# Nanobody recognition of holo-[acyl-carrier-protein] synthase

A surface that mixes charged, apolar and exposed backbone groups poses a difficult chemical problem: a binder must displace water from all of them while replacing the hydrogen bonds that the water supplied. The site considered here, formed mainly by helices and a loop of bacterial holo-[acyl-carrier-protein] synthase, was such a surface. All structures and effects on binding were computed, and none was measured.

Target sequence: MIRGIGIDIIEVARIEANIHKYGQKFLDKVFTEEEQKYCQSFRQSSKNFAGRFAAKEAVVKALGTGLTGGLSWTDLAILNNEQGKPYLALTDTFKKHFKNPLIHISISHCQEYATATAIWEE

Starting nanobody: QVQLQESGGGLVQPGGSLRLSCAASGFTLSNDLMSWVRQAPGEGREWVSDINPSRGKAYYADSVKGRFTIARDNVKNTLYLLMDSLKSDDTAVYYCAKLGRDPWKMNFDYWGQGTQVTVSS

Residues are numbered sequentially along each chain, without an antibody numbering scheme. Each design was built from and compared with the best design so far, initially the starting nanobody.

## W104Y

Trp104, in the binder's third binding loop (CDR3), was changed to tyrosine. It had rested against target Ile10, Arg14, Ile15, Asn18 and Phe53, with a backbone hydrogen bond to Asn18. The change was expected to reduce affinity. Tyrosine still reached Ile10, Arg14 and Phe53 but lost Ile15 and Asn18, suggesting that a single ring covered too little of this patch.

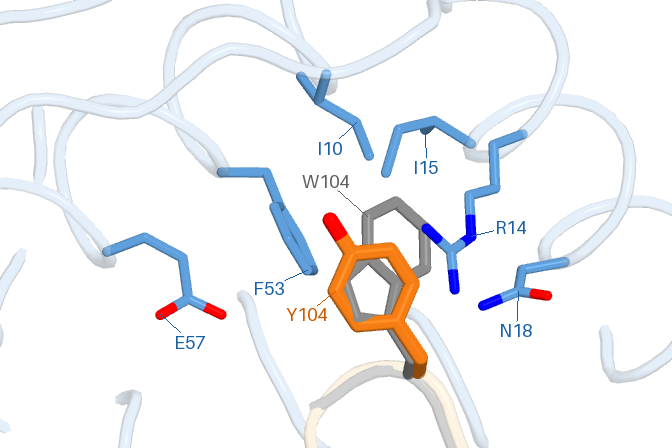
W104Y beside target Ile10, Arg14, Ile15, Asn18 and Phe53, with the old side chain gray, the new one orange and target residues blue. The close-ups each come from a single predicted structure, whose polar contacts are dashed; the text counts only contacts that most of the models share.

## R55K

Lysine replaced CDR2 Arg55, which had only grazed target Glu33. The predicted effect was neutral, and arginine stayed. Lys55 made no lasting contact; presumably little was at stake in exchanging two cations at the periphery.

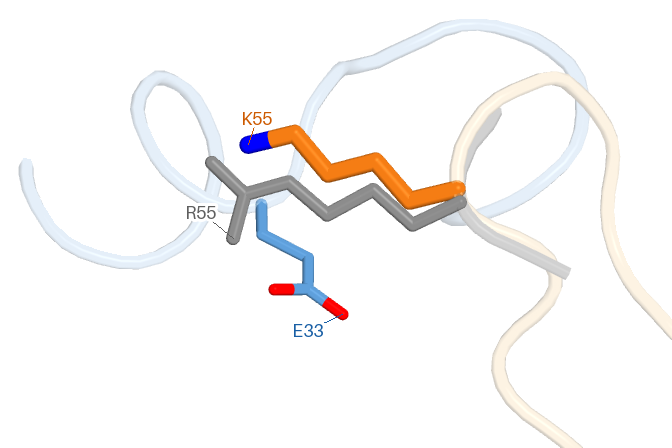
R55K near target Glu33.

## W104M and M106D

Binder Trp104 became methionine, while Met106, which had lain against target Tyr22, Lys25, Phe26 and Lys29, became aspartate. The pair was predicted to be severely damaging. No reliable binding geometry emerged. Removing the indole and putting a charge on a largely apolar contact could both have contributed, but their effects could not be separated.

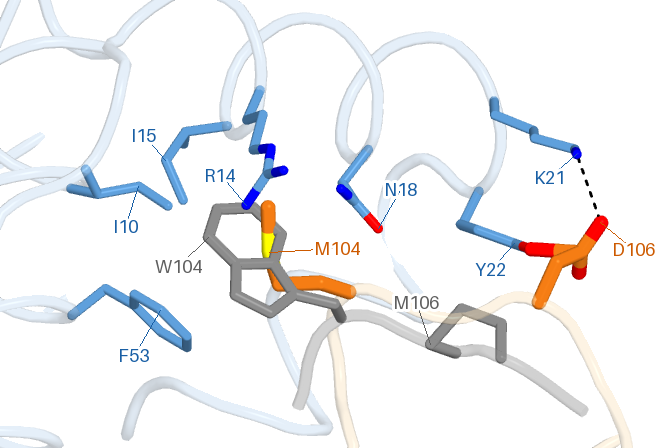
W104M and M106D with target Ile10, Arg14, Ile15, Asn18, Tyr22 and Phe53.

## W104D

Aspartate was substituted for binder Trp104 on the target patch around Ile15 and Phe53. This was predicted to be deleterious. Asp104 formed a salt bridge with target Arg14 and kept the Phe53 contact and the backbone bond to Asn18, but touched neither isoleucine. The ion pair apparently could not repay the loss of buried apolar surface.

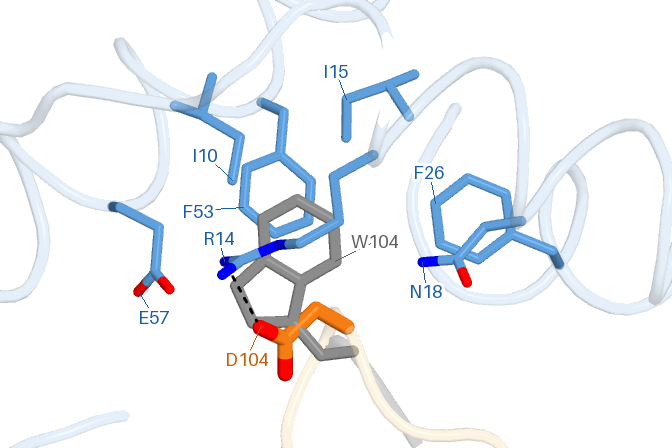
W104D among target Ile10, Arg14, Ile15, Asn18 and Phe53.

## G100S

CDR3 Gly100, hydrogen-bonded through its backbone to target Lys29, was changed to serine. The change was predicted to be tolerated, without clear gain, and was not kept. The bond persisted, and the loop seemed able to accommodate a small side chain in this setting.

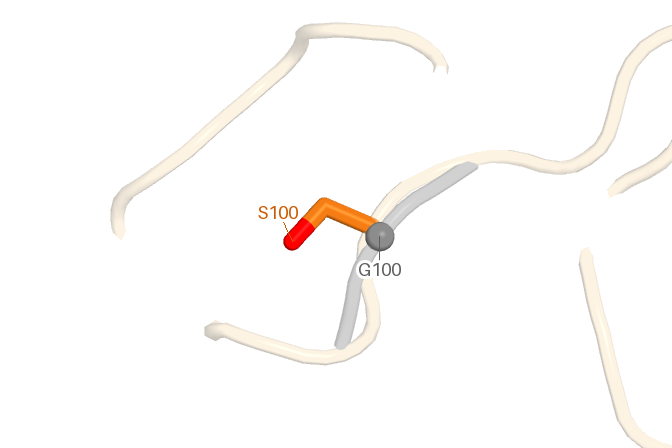
G100S, with no target residue close enough to be drawn.

## W104S

Serine took the place of binder Trp104, whose rings had spanned target Ile10, Ile15 and Phe53. Affinity was expected to fall. Only the backbone bond to target Asn18 survived at this position, and binder Arg101 lost its bond to the backbone of target Leu67. Serine was probably too small to supply the missing packing.

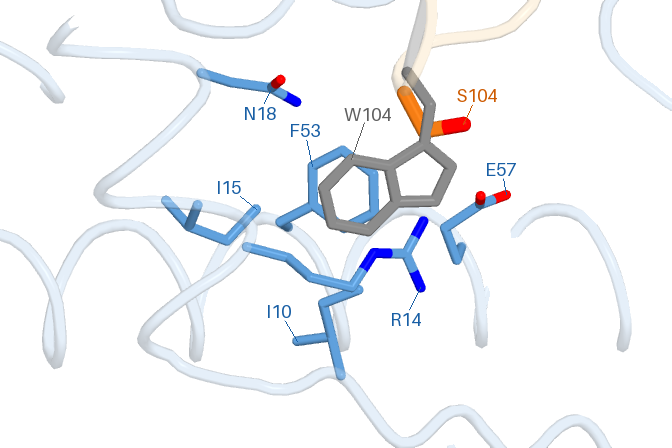
W104S with target Ile10, Arg14, Ile15, Asn18 and Phe53.

## R101L

Leucine replaced CDR3 Arg101, whose side chain had hydrogen-bonded to the backbone of target Leu67, Gly69 and Leu71. The change was expected to enhance affinity and was carried forward.

Leu101 settled against target Leu67 and preserved a backbone bond to Trp73. Elsewhere, binder Asn31 gained a backbone bond to target Thr74, while binder Trp104 lost touch with Ile10. Arginine is costly to strip of water, so a simple apolar contact may have been worth more than its hydrogen bonds.

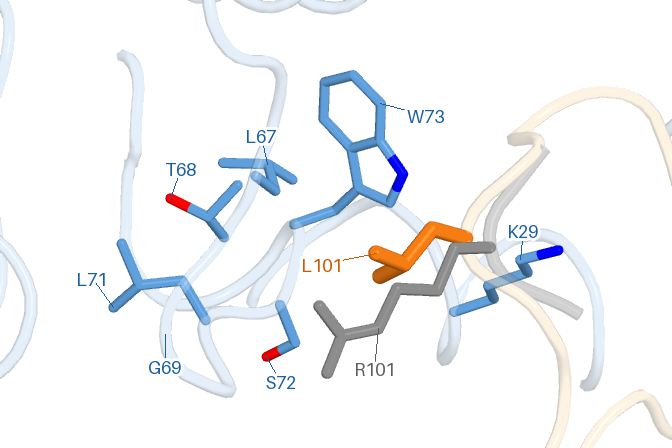
R101L beside target Leu67, Gly69, Leu71 and Trp73.

## W104I and M106L

Binder Trp104, now touching target Arg14, Ile15, Asn18 and Phe53, became isoleucine. Binder Met106, against target Tyr22, Lys25 and Phe26, became leucine. Together they were expected to reduce affinity sharply. The nanobody could not be placed with confidence. Since both replacements were apolar, size and shape probably mattered at one or both positions.

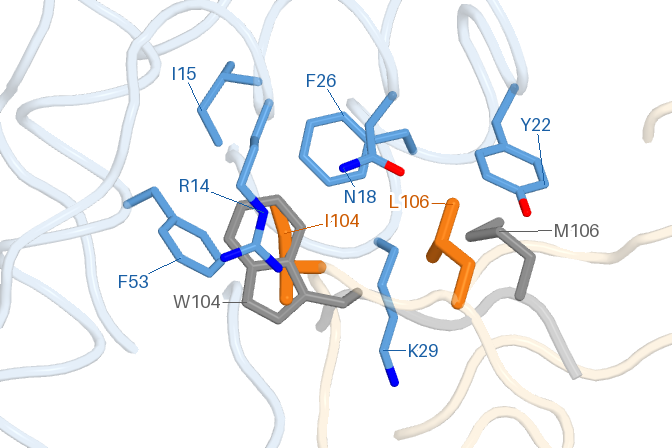
W104I and M106L with target Arg14, Ile15, Asn18, Tyr22, Phe26 and Phe53.

## W104D alongside Leu101

Aspartate again replaced binder Trp104 over target Ile15 and Phe53, this time with Leu101 in the loop. It was predicted to be strongly deleterious, more so than before. No dependable arrangement of the complex was found. Perhaps the hydrogen bonds of binder Arg101 had earlier steadied a loop deprived of its tryptophan.

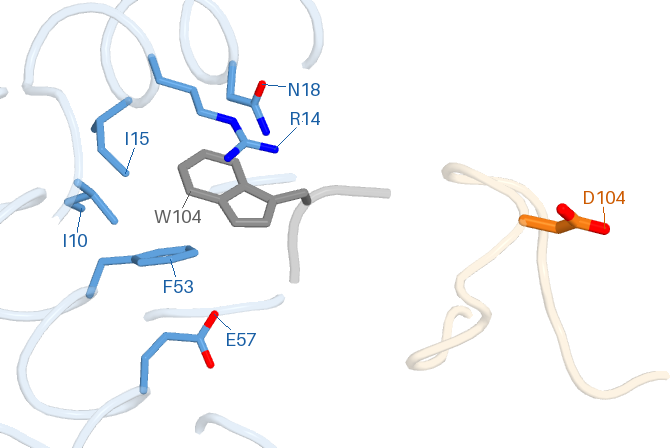
W104D laid onto the earlier design's pose, near target Ile10, Arg14, Ile15, Asn18 and Phe53.

## G100S alongside Leu101

Binder Gly100, still bonded to target Lys29, was again changed to serine. Here the change was predicted to be highly damaging. The backbone bond remained, so the contacts did not explain the result. The contrast with the earlier serine design suggested that tolerance depended on the neighbor at position 101.

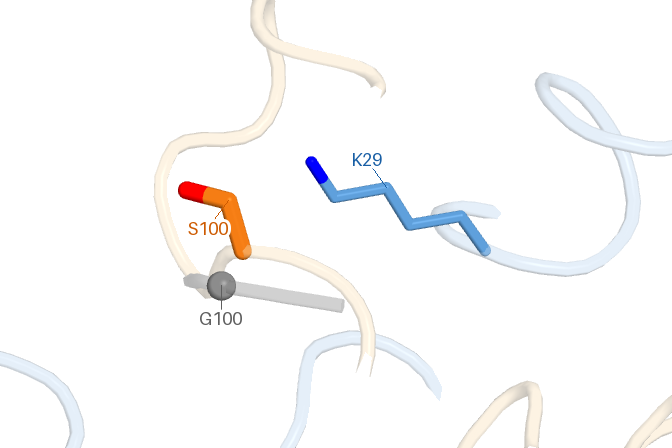
G100S near target Lys29.

## S54R

CDR2 Ser54, which had lain against target Glu33, became arginine. Predicted to be advantageous, this change joined R101L in the best design so far.

Arg54 hydrogen-bonded to the backbone of target Asp28 and both touched and bonded to Thr74. Binder Trp104 regained its Ile10 contact and its backbone bond to Asn18, although binder Asn31 gave up bonds to target Thr74 and Asp75. The longer side chain probably helped by reaching polar partners beyond the range of serine.

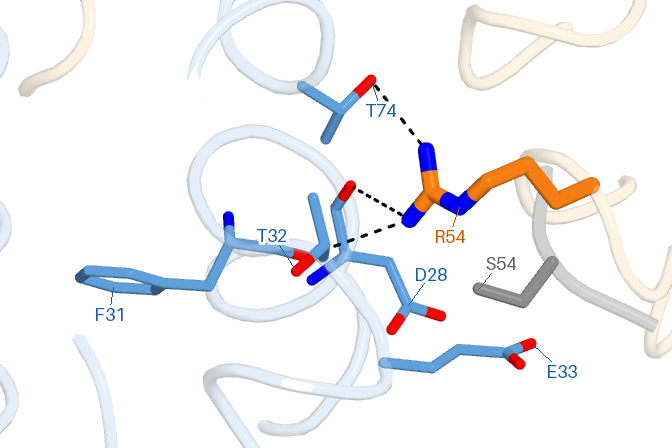
S54R with target Asp28, Glu33 and Thr74.

## F27V

Valine replaced CDR1 Phe27, whose ring had leaned on target Gly70. The change was expected to reduce affinity. Val27 had no persistent contact with the target, most likely because it was too short to reach that loop.

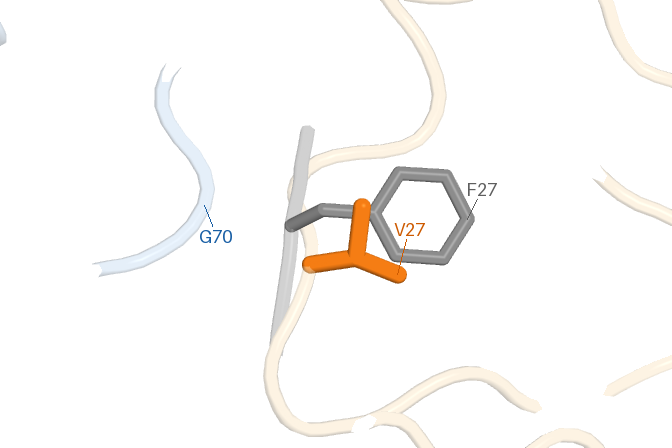
F27V near target Gly70.

## N52F and L101R

CDR2 Asn52, which had touched and hydrogen-bonded to target Asp28, became phenylalanine. Binder Leu101, against target Leu67, reverted to arginine. The combination was predicted to be neutral and was not adopted.

Phe52 lay across target Lys25, Asp28 and Lys29, while Arg101 touched target Gly70 and bonded to the backbone of Leu67 and Leu71. Binder Trp47 also took over from Leu33 against target Lys25. Given the earlier preference for leucine at 101, a gain at 52 may have offset a loss there.

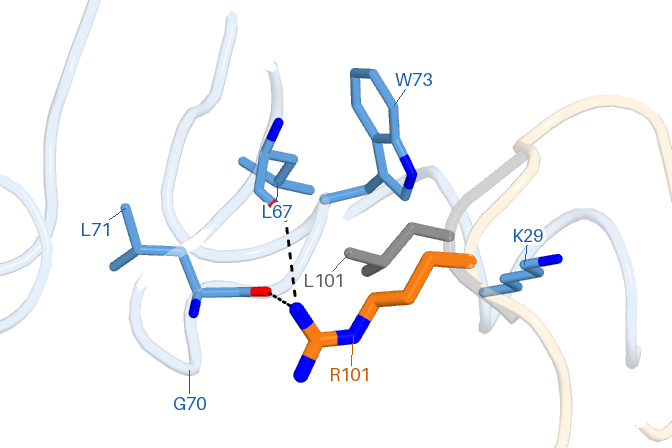
The L101R change of this pair, with target Leu67, Gly70, Leu71 and Trp73.

## L33I and L101R

CDR1 Leu33, in contact with target Lys25, became isoleucine, and arginine again replaced binder Leu101 beside target Leu67. This pairing was predicted to be deleterious.

Ile33 met target Lys29 instead. Arg101 touched target Gly70 and bonded to the backbone of Leu71, and binder Trp104 lost its backbone bond to Asn18. An uncompensated cost of arginine was plausible, though isoleucine could have shared the blame.

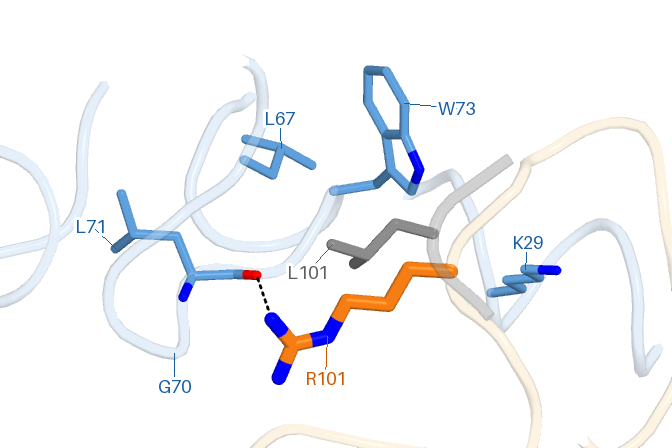
The L101R change of this pair, beside target Lys29, Leu67, Gly70, Leu71 and Trp73.

## L33I and N52F

With Leu101 left in place, binder Leu33 and Asn52, the respective neighbors of target Lys25 and Asp28, became isoleucine and phenylalanine. The pair was predicted to be beneficial, and both changes were kept.

Ile33 touched target Lys29, and Phe52 covered Lys25, Asp28 and Lys29. Binder Trp47 returned to Lys25, and binder Asn31 touched and bonded to target Gly70. Lysine carries its charge on a long hydrocarbon stem, and covering those stems may have outweighed the lost asparagine bond. Neither change was tested alone, so the credit belonged to the pair.

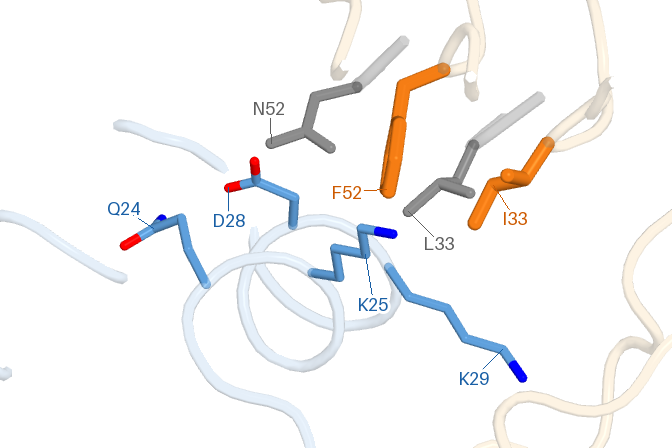
N52F and L33I with target Gln24, Lys25, Asp28 and Lys29.

## D50E

CDR2 Asp50, which had formed a salt bridge with target Lys25, was lengthened to glutamate. A reduction in affinity was expected. Glu50 scarcely met the lysine, binder Tyr59 lost contact with it, and the bridge between binder Lys57 and target Asp28 disappeared. With the charge unchanged, the extra methylene had probably upset the spacing of this network.

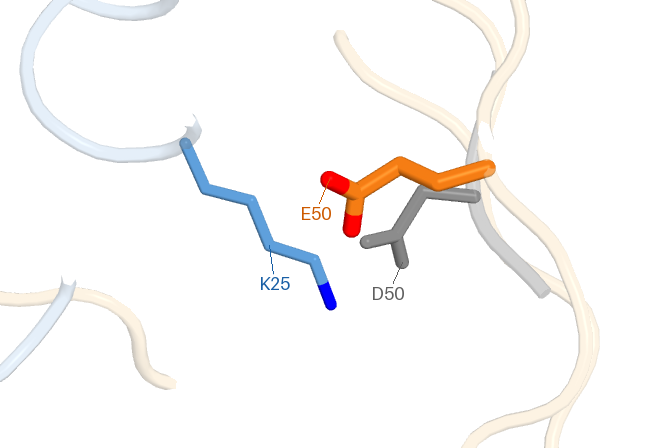
D50E beside target Lys25.

## P103K

Lysine replaced CDR3 Pro103, which had nestled against target Phe53 and Trp73. The change was predicted to be severely deleterious. Lys103 only brushed target Phe53 and Glu57, and the nanobody shifted. Binder Asp32 gained a salt bridge with target Lys29, but binder Asn31 and Trp47 lost their packing on Gly70 and Lys25. Proline had probably both stiffened the loop and offered a compact apolar face to the aromatic rings.

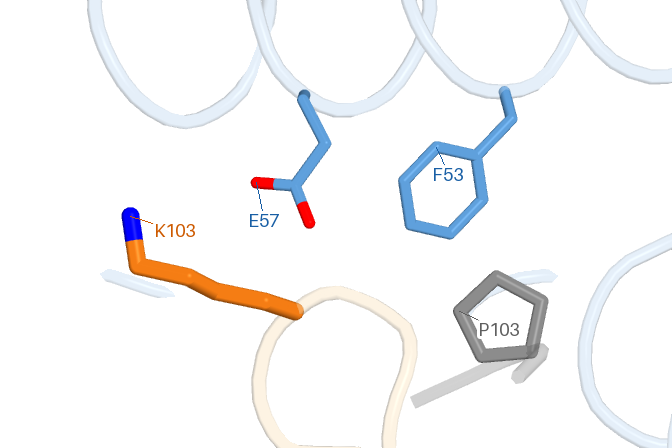
P103K near target Phe53 and Glu57, with the old binder laid onto the new pose.

## The combined changes: L33I, N52F, S54R and R101L

The best design overall carried these four changes and was expected to have much higher affinity than the starting nanobody. Its interface was modelled with confidence.

Final sequence: QVQLQESGGGLVQPGGSLRLSCAASGFTLSNDIMSWVRQAPGEGREWVSDIFPRRGKAYYADSVKGRFTIARDNVKNTLYLLMDSLKSDDTAVYYCAKLGLDPWKMNFDYWGQGTQVTVSS

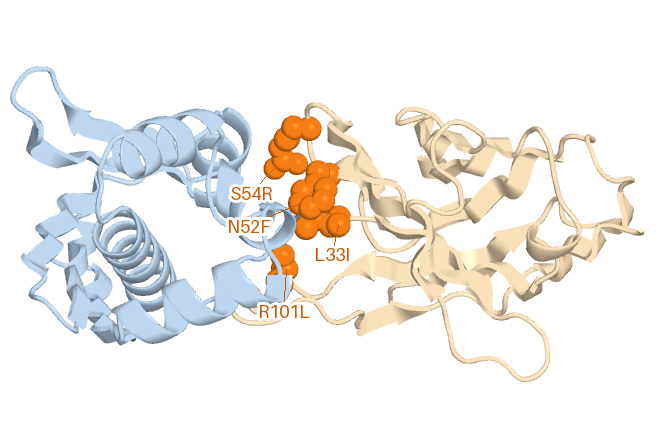
The whole final complex, with the target pale blue, the binder pale orange and side chains that differ from the start as orange spheres.

## What the target asked of a binder

The predictions favored a closely fitted apolar core in CDR3: Pro103 against target Phe53 and Trp73, and Trp104 across target Ile10, Arg14, Ile15, Asn18 and Phe53. Binder Met106 extended this core toward target Tyr22, though it was never changed alone. Leucine was preferred to arginine at 101, even though only its backbone bond to Trp73 remained in the final model.

Around target Lys25 and Lys29, the favored design covered the hydrocarbon stems with Ile33, Trp47, Phe52, Tyr59 and Leu99. It met the charged tips with the short carboxylate of Asp50 and the backbone of Gly100, Asp102 and Lys105. Binder Arg54, Arg55 and Lys57 paired with target Asp75, Glu33 and Asp28, respectively, and binder Asn31 held the target loop at Gly70.

The predictions argued against smaller side chains at binder position 104, lysine at 103, a longer acid at 50, valine in place of the ring at 27, and serine at 100 once leucine occupied 101. They favored matching the reach and shape of each side chain to the site, since preserving charge or apolar character alone was not always enough.